Interviewer: The target is a cytochrome b5 heme-binding domain-containing protein from Daphnia.

Target sequence: MNTSITDIDLSSLKKALTTATLSQQMVSLASNTFRLAASAITRLQQQQQREAELASLAHLPEYSLEQVSWHDQEDDCWIVLNDKVYNVTKLIHNHPGGSEVMMEQAGRDATLAFRSVGHSIDTIEQVDEFLVGILPAKERIYLRPAK

Starting minibinder: SDEELKEELRAISRVEAALFKILESTPPEALEGVIAARQAISAHQDAMVERFGVKTLRRLRRELRPELKEIAA

Computed backbone of the complex, before any changes:
Amino acid sequence: MNTSITDIDLSSLKKALTTATLSQQMVSLASNTFRLAASAITRLQQQQQREAELASLAHLPEYSLEQVSWHDQEDDCWIVLNDKVYNVTKLIHNHPGGSEVMMEQAGRDATLAFRSVGHSIDTIEQVDEFLVGILPAKERIYLRPAK
Amino acid sequence: SDEELKEELRAISRVEAALFKILESTPPEALEGVIAARQAISAHQDAMVERFGVKTLRRLRRELRPELKEIAA
Repeated sequence: MNTSITDIDLSSLKKALTTATLSQQMVSLASNTFRLAASAITRLQQQQQREAELASLAHLPEYSLEQVSWHDQEDDCWIVLNDKVYNVTKLIHNHPGGSEVMMEQAGRDATLAFRSVGHSIDTIEQVDEFLVGILPAKERIYLRPAK
Repeated sequence: SDEELKEELRAISRVEAALFKILESTPPEALEGVIAARQAISAHQDAMVERFGVKTLRRLRRELRPELKEIAA
């Protein structure tokens, strides 16, 4: 006994698609799936960004926070931002208006101080040209490989 | 006094060394606590700079240099 798929299945499908309960379940499922997918995509993008940045920095020497700490003078000033080591001696001399804040962070991890003051993108980009190294893997917080 | 400040500098170094050991075994999803501890150390150092001056703290750190290097090792 062959019954046409189009005759029976279409009637059942139309009824199922018009029920408010099914529509509510499909909307709830789609919303939860989108939220979970968006969260997963965000984490993957952040992980990929960290991995790409680490690869671009692979040629730089490693300086521990202890080694950085001794570069704390006006004529020999290093800071750490996001696990990257910068020799900002020339920046202090060429831009004296901001030198007091940098001297307070000399030889230190300045990442949190920079975030709390709210530095502009222009200030952050100025520091990038003074990059001299990266922290050892065991001292990194921000540039850690995914595991 | 200078000796009290030196003891604070030793304490900071010991806490930092301990955090690096903890960080070595900390998975990425558990870094919130390590970041908070680093923030507390940074705030304490800022308070010391405010109270005692950066030049005094630099001088005392350099007087302790062999000892601080050993703690960090």

Designer: All structures and binding effects here are computed predictions, and none is an experimental measurement.

Interviewer: The first candidate is Q45E. In the binder's second helix, Q45 rests against the target's R108. What happens?

Designer: It underperforms the starting design, our reference, in silico, with no reliable placement on the target. Glutamate might seem to suit a neighboring arginine, so the contacts don't explain this.

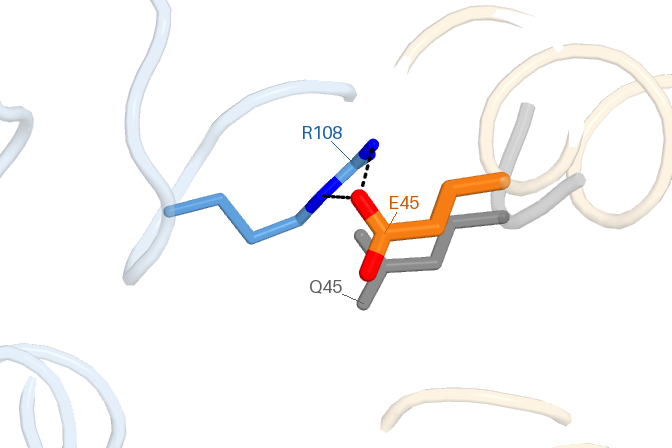
Q45E beside the target's R108, with the old side chain gray, the new one orange and target residues blue. These views use one predicted model apiece and draw its polar contacts as dashes; the text follows the consensus of the predictions, so the two can differ.

Interviewer: What about R58V/K69E, in the third helix? R58 hydrogen-bonds to the backbone of target residues D72 and M103, and K69 touches the target's E66 and W70.

Designer: The pair underperforms badly in silico, yielding no trustworthy complex. Valine's side chain cannot hydrogen-bond, and glutamate may repel the target's E66. Either could be responsible.

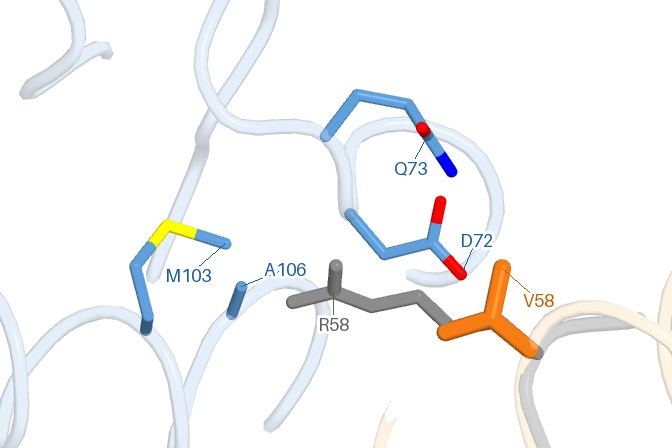
R58V overlaid on the earlier pose, near the target's D72, Q73 and M103.

Interviewer: Next is L23F/R62M. In the first helix, L23 contacts the target's E139, I141 and R144. R62 forms a salt bridge with target D72 and hydrogen-bonds to the backbone of target W70.

Designer: In silico it underperforms heavily, and its position is uncertain. Phenylalanine may be too bulky, or methionine may be a poor substitute for arginine's polar tip.

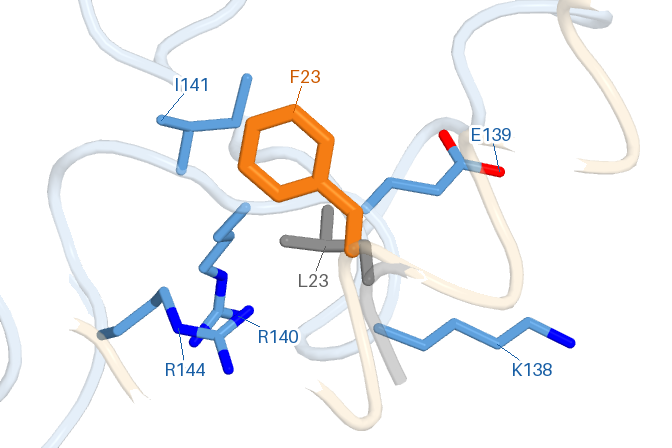
L23F overlaid on the earlier pose, near the target's E139, I141 and R144.

Interviewer: And R38K/V49L, in the second helix? R38 pairs with the target's D109 and lies against its I141, while V49 only grazes its R108.

Designer: This outperforms the reference in silico and replaces it. K38 keeps both contacts, and L49 brushes the target's E104 and R108. The binder shifts, bringing its R62 against target W70. That repositioning may help, though neither replacement can be credited alone.

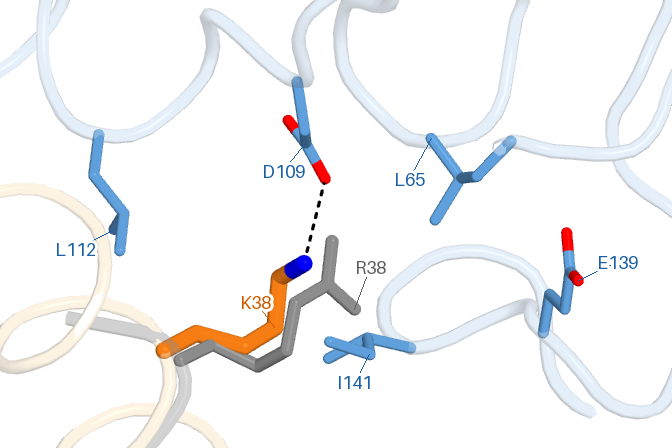
R38K near the target's D109 and I141.

Interviewer: How does L31A/R61E fare? L31 touches the target's I141 and R144. R61 hydrogen-bonds to target S69, leans on W70 and pairs with D72.

Designer: It underperforms by a wide margin in silico, without a dependable pose. Alanine gives up hydrophobic surface and glutamate puts negative charge by the target's D72, both plausible costs.

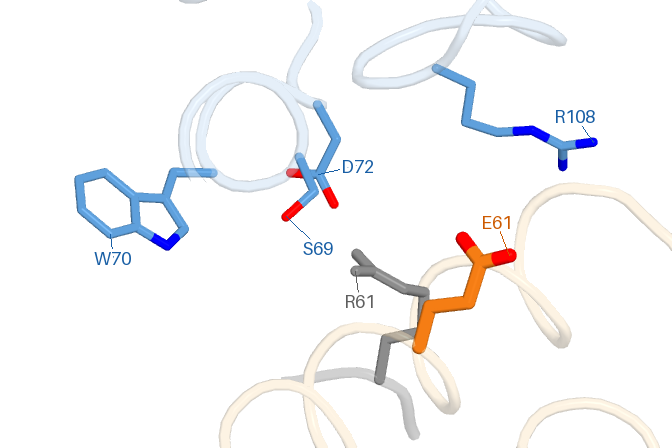
R61E near the target's S69, W70 and D72.

Interviewer: Take E24L, where the binder's first-helix glutamate lies against the target's K138.

Designer: Alone, it underperforms sharply in silico, and no convincing complex emerges. An acidic side chain probably suits that lysine better than a hydrophobic one, although E24 has no predicted salt bridge to lose.

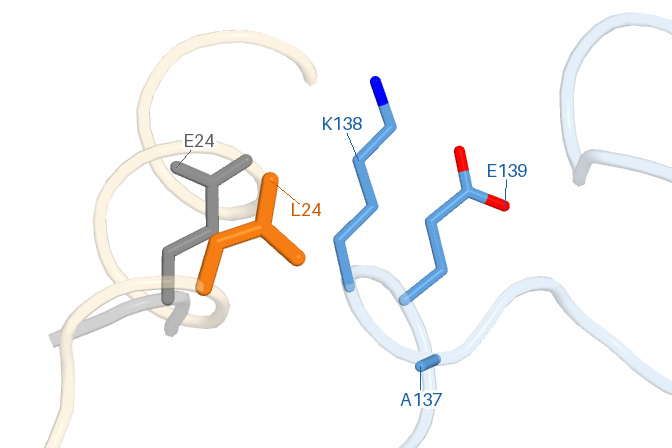
E24L overlaid on the earlier pose, near the target's K138.

Interviewer: Now K38R/R62Y. K38 contacts the target's D109 and I141, and R62 engages its W70 and D72.

Designer: The candidate greatly underperforms in silico and cannot be placed reliably. Tyrosine cannot form the salt bridge to target D72, a possible cause, but the arginine may contribute too.

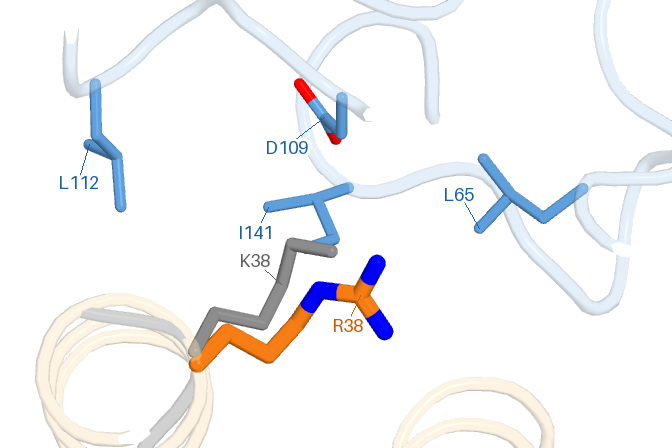
K38R overlaid on the earlier pose, near the target's D109 and I141.

Interviewer: What does Q39D do? Q39, in the second helix, sits against the target's L112.

Designer: It outperforms in silico and becomes the reference. D39 keeps that contact and adds a salt bridge to the target's R115, the likely benefit. The pose moves as well: binder V54 reaches target E104, while binder T26 loses its hydrogen bond to target R144.

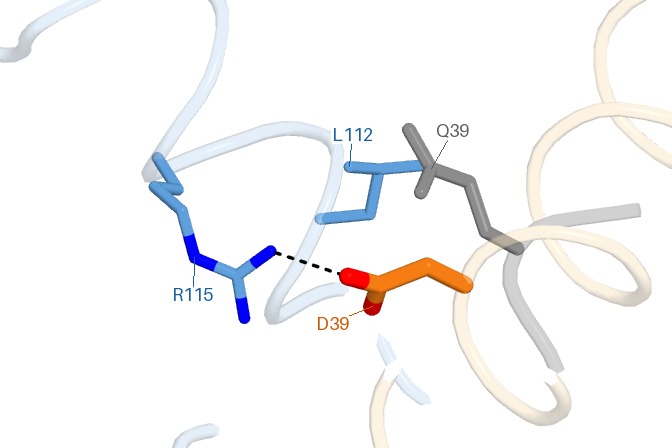
Q39D beside the target's L112 and R115.

Interviewer: Then comes A43S/R61M. A43 skims the target's L112, and R61 pairs with its D72.

Designer: We see it underperform severely in silico, with no credible pose. Methionine has length but no charge, so the missing salt bridge is a reasonable suspect, though serine's role is untested on its own.

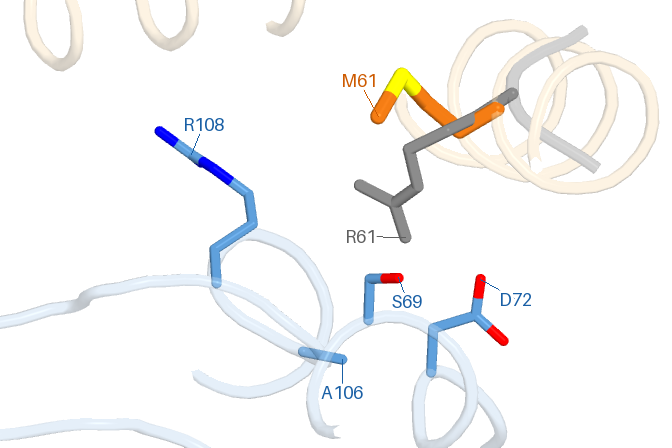
R61M overlaid on the earlier pose, near the target's S69 and D72.

Interviewer: Consider D39E/Q45R. D39 contacts the target's L112 and R115, and Q45 now hydrogen-bonds to its R108.

Designer: This pair substantially underperforms in silico. The binder shifts, and E39 still touches L112 but loses the salt bridge despite keeping the charge. R45 brings positive charge close to the target's R108. Both side-chain fit and repulsion may matter.

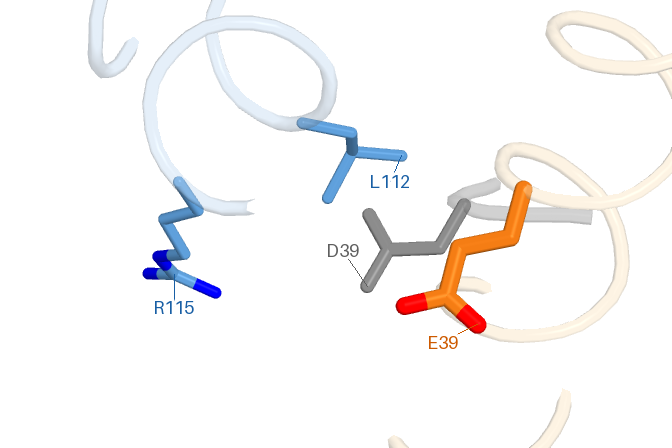
D39E beside the target's L112 and R115.

Interviewer: What about K38R by itself, where lysine meets the target's D109 and I141?

Designer: It underperforms in silico. Arginine keeps the salt bridge and the I141 contact, so the contacts offer no clear explanation.

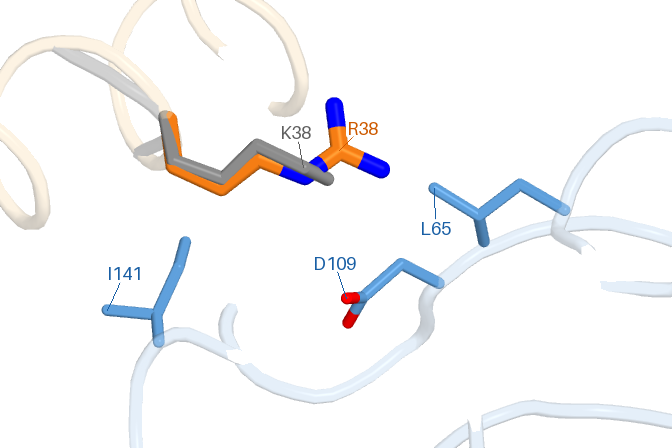
K38R near the target's L65, D109 and I141.

Interviewer: And A73E, at the binder's C-terminus, where alanine has no lasting target contact?

Designer: It matches the reference in silico, more or less, and isn't kept. Glutamate finds no steady partner either, probably why little changes.

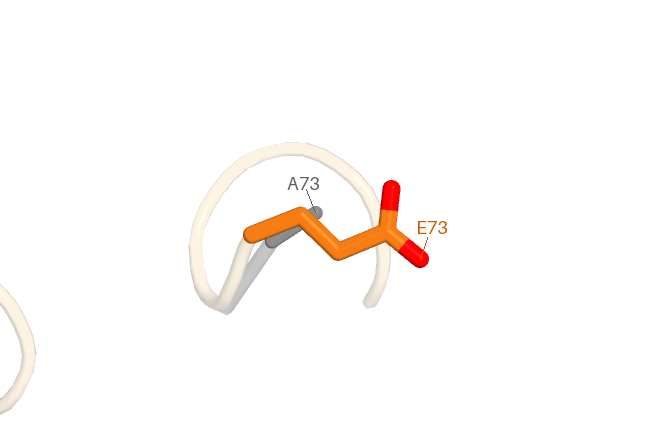
A73E, with no target residue close enough to draw.

Interviewer: Next, A30D/D39Q. The loop residue A30 has no consistent partner, while D39 touches the target's L112 and pairs with its R115.

Designer: In silico, the combination underperforms by a long way. D30 finds no partner, and Q39 retains L112 but loses R115. That fits the earlier advantage of aspartate over glutamine at 39, though D30 may add to the loss.

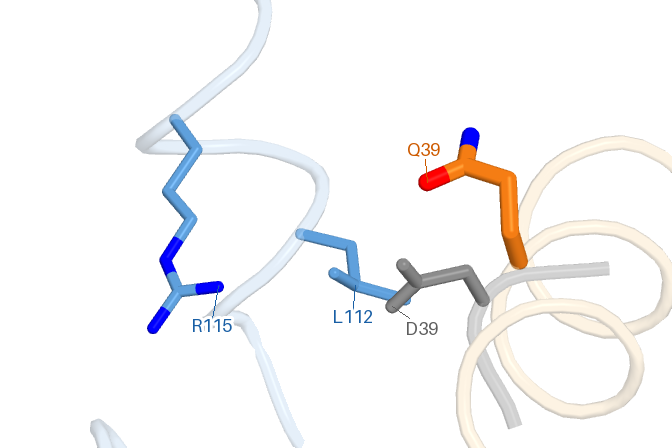
D39Q beside the target's L112 and R115.

Interviewer: How about L23H/L31M? Both binder leucines rest on the target's R144.

Designer: They underperform in silico. H23 hydrogen-bonds to the backbone of target K138 and R140, and M31 touches target I141 and R144. Burying a polar histidine might cost more than those bonds repay, but the contacts don't settle it.

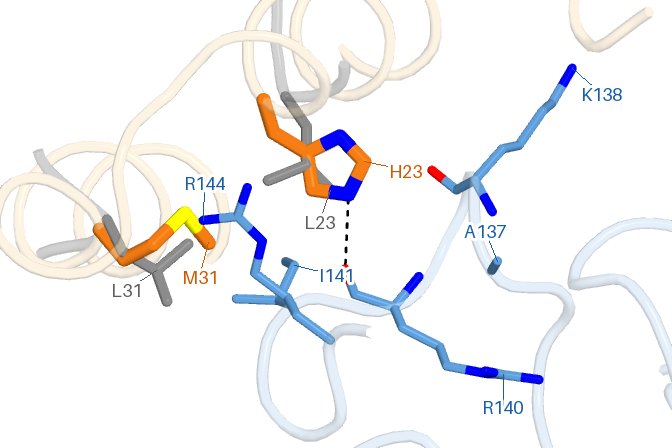
L23H/L31M near the target's K138, R140, I141 and R144.

Interviewer: Now I35Q/R58H. In the second helix, I35 lies against the target's I141 and Y142. R58 touches target D72 and hydrogen-bonds to its backbone.

Designer: This candidate outperforms in silico, so it is the new reference. Q35 keeps both contacts and adds a hydrogen bond to the I141 backbone. H58 preserves the D72 interactions, suggesting that arginine's full charge is unnecessary there. Binder V54 also reaches target M103. Either replacement could drive the gain.

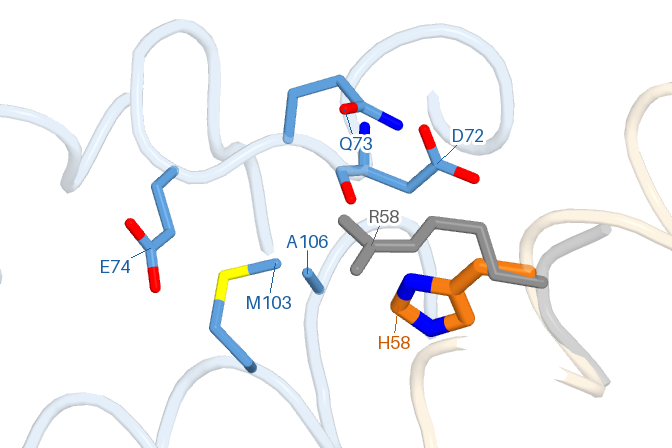
R58H near the target's D72, Q73 and M103.

Interviewer: What happens with A30S/K38R? A30 has no steady contact, and K38 still meets the target's D109 and I141.

Designer: Together they outperform in silico and are carried forward. S30 just brushes the target's R144, and the binder repositions. R38 now pairs with both target D83 and D109, hydrogen-bonds to the E139 backbone and lies against L65 and I141. Since K38R alone did worse earlier, this network probably depends on the new pose, perhaps enabled by S30, Q35 or H58.

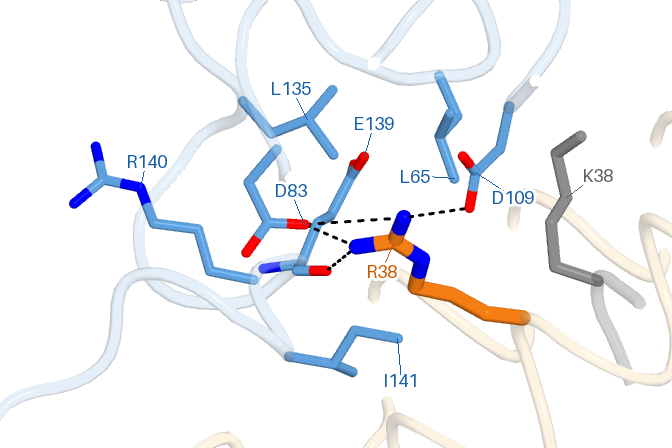
K38R near the target's D83, D109, E139 and I141, with the old binder overlaid on the new pose.

Interviewer: Take D46S/R62K. D46 pairs with the target's R108. R62 now hydrogen-bonds to target Q73 and pairs with D75.

Designer: The result is about level in silico, so the reference stays. S46 hydrogen-bonds to R108, and K62 touches Q73 without the salt bridge. Those two ion pairs seem dispensable here, at least with a polar residue at 46 and a positive one at 62.

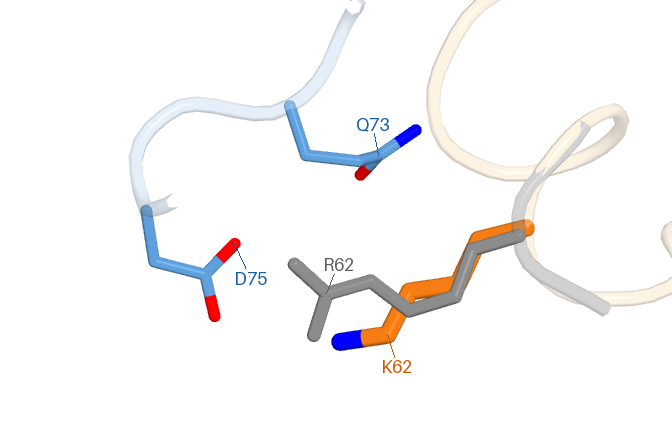
R62K beside the target's Q73 and D75.

Interviewer: And R38K/A72P? R38 has its network around the target's D83, D109 and E139, and binder A72 lightly contacts target E66 and W70.

Designer: It underperforms drastically in silico, with no reliable placement. Lysine probably cannot span all of arginine's partners in this pose, and proline may disturb the end of the third helix.

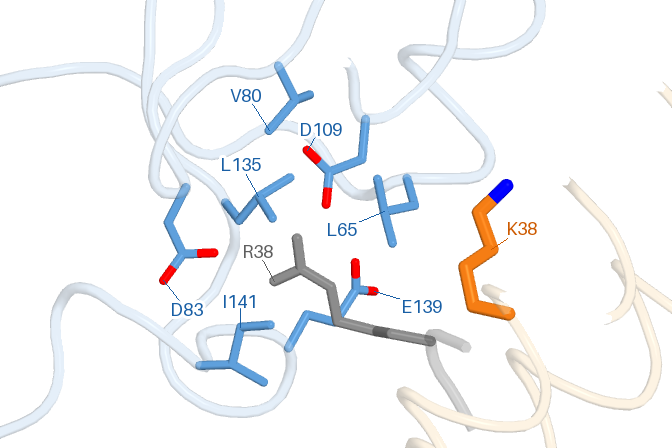
R38K overlaid on the earlier pose, near the target's D83, D109 and E139.

Interviewer: What of S30Q/R62S? S30 grazes the target's R144, and R62 engages its Q73 and D75.

Designer: The pair underperforms steeply in silico, and no dependable complex forms. Serine lacks the reach and charge that lysine retained at 62, a plausible cause, though glutamine could also disturb the loop.

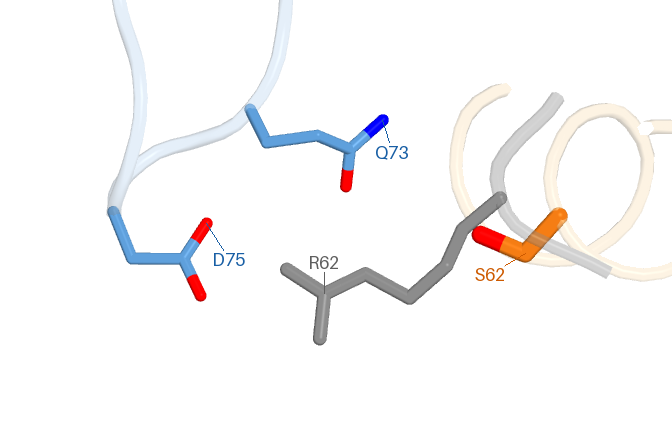
R62S overlaid on the earlier pose, near the target's Q73 and D75.

Interviewer: Where does that leave the design?

Designer: The best is the reference established by A30S/K38R. It far outperforms the start in silico, with a confidently predicted interface. It carries A30S, I35Q, Q39D, V49L and R58H, with position 38 back at arginine.

Final sequence: SDEELKEELRAISRVEAALFKILESTPPESLEGVQAARDAISAHQDAMLERFGVKTLHRLRRELRPELKEIAA

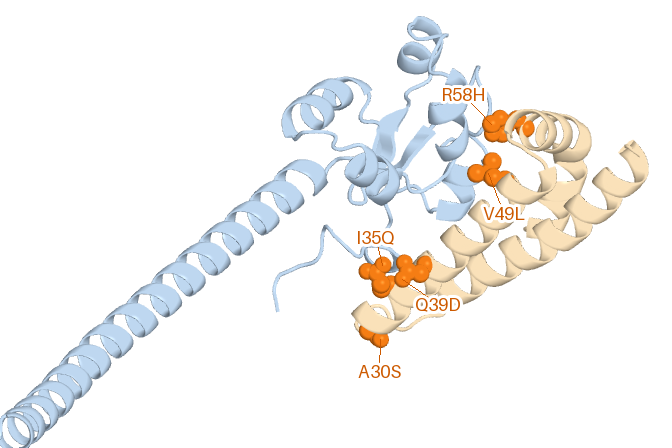
The final complex, with the target pale blue, the binder pale orange and side chains that differ from the start as orange spheres.

Interviewer: What does this target want from a binder?

Designer: The predictions favor positive side chains facing its acidic patches. In the final pose, binder R38 connects target D83, D109 and the E139 backbone, although lysine did better in an earlier setting. Binder R61 and R65 pair with target D72, and position 62, near target Q73 and D75, appears to accept arginine or lysine.

Hydrophobic contacts surround these charges. Binder F20 covers target L65, while L23, L31 and V34 meet the stretch around target E139 and I141. Binder L49 and V54 sit by target M103 and E104, and L68 rests on target W70.

Among polar positions, the predictions favor glutamine at binder 45 and aspartate or serine at 46, facing target R108. Glutamine at 35 and histidine at 58 are favored as a pair. Aspartate is preferred at 39, though its salt bridge to target R115 is not among the final contacts.

They argue against leucine at binder 24, either charge at 45, and removing the positive charge at 61 or 62, though much of that evidence comes from paired replacements. Extra contacts alone don't ensure better predicted binding, and a replacement's value can change as the rest of the binder changes.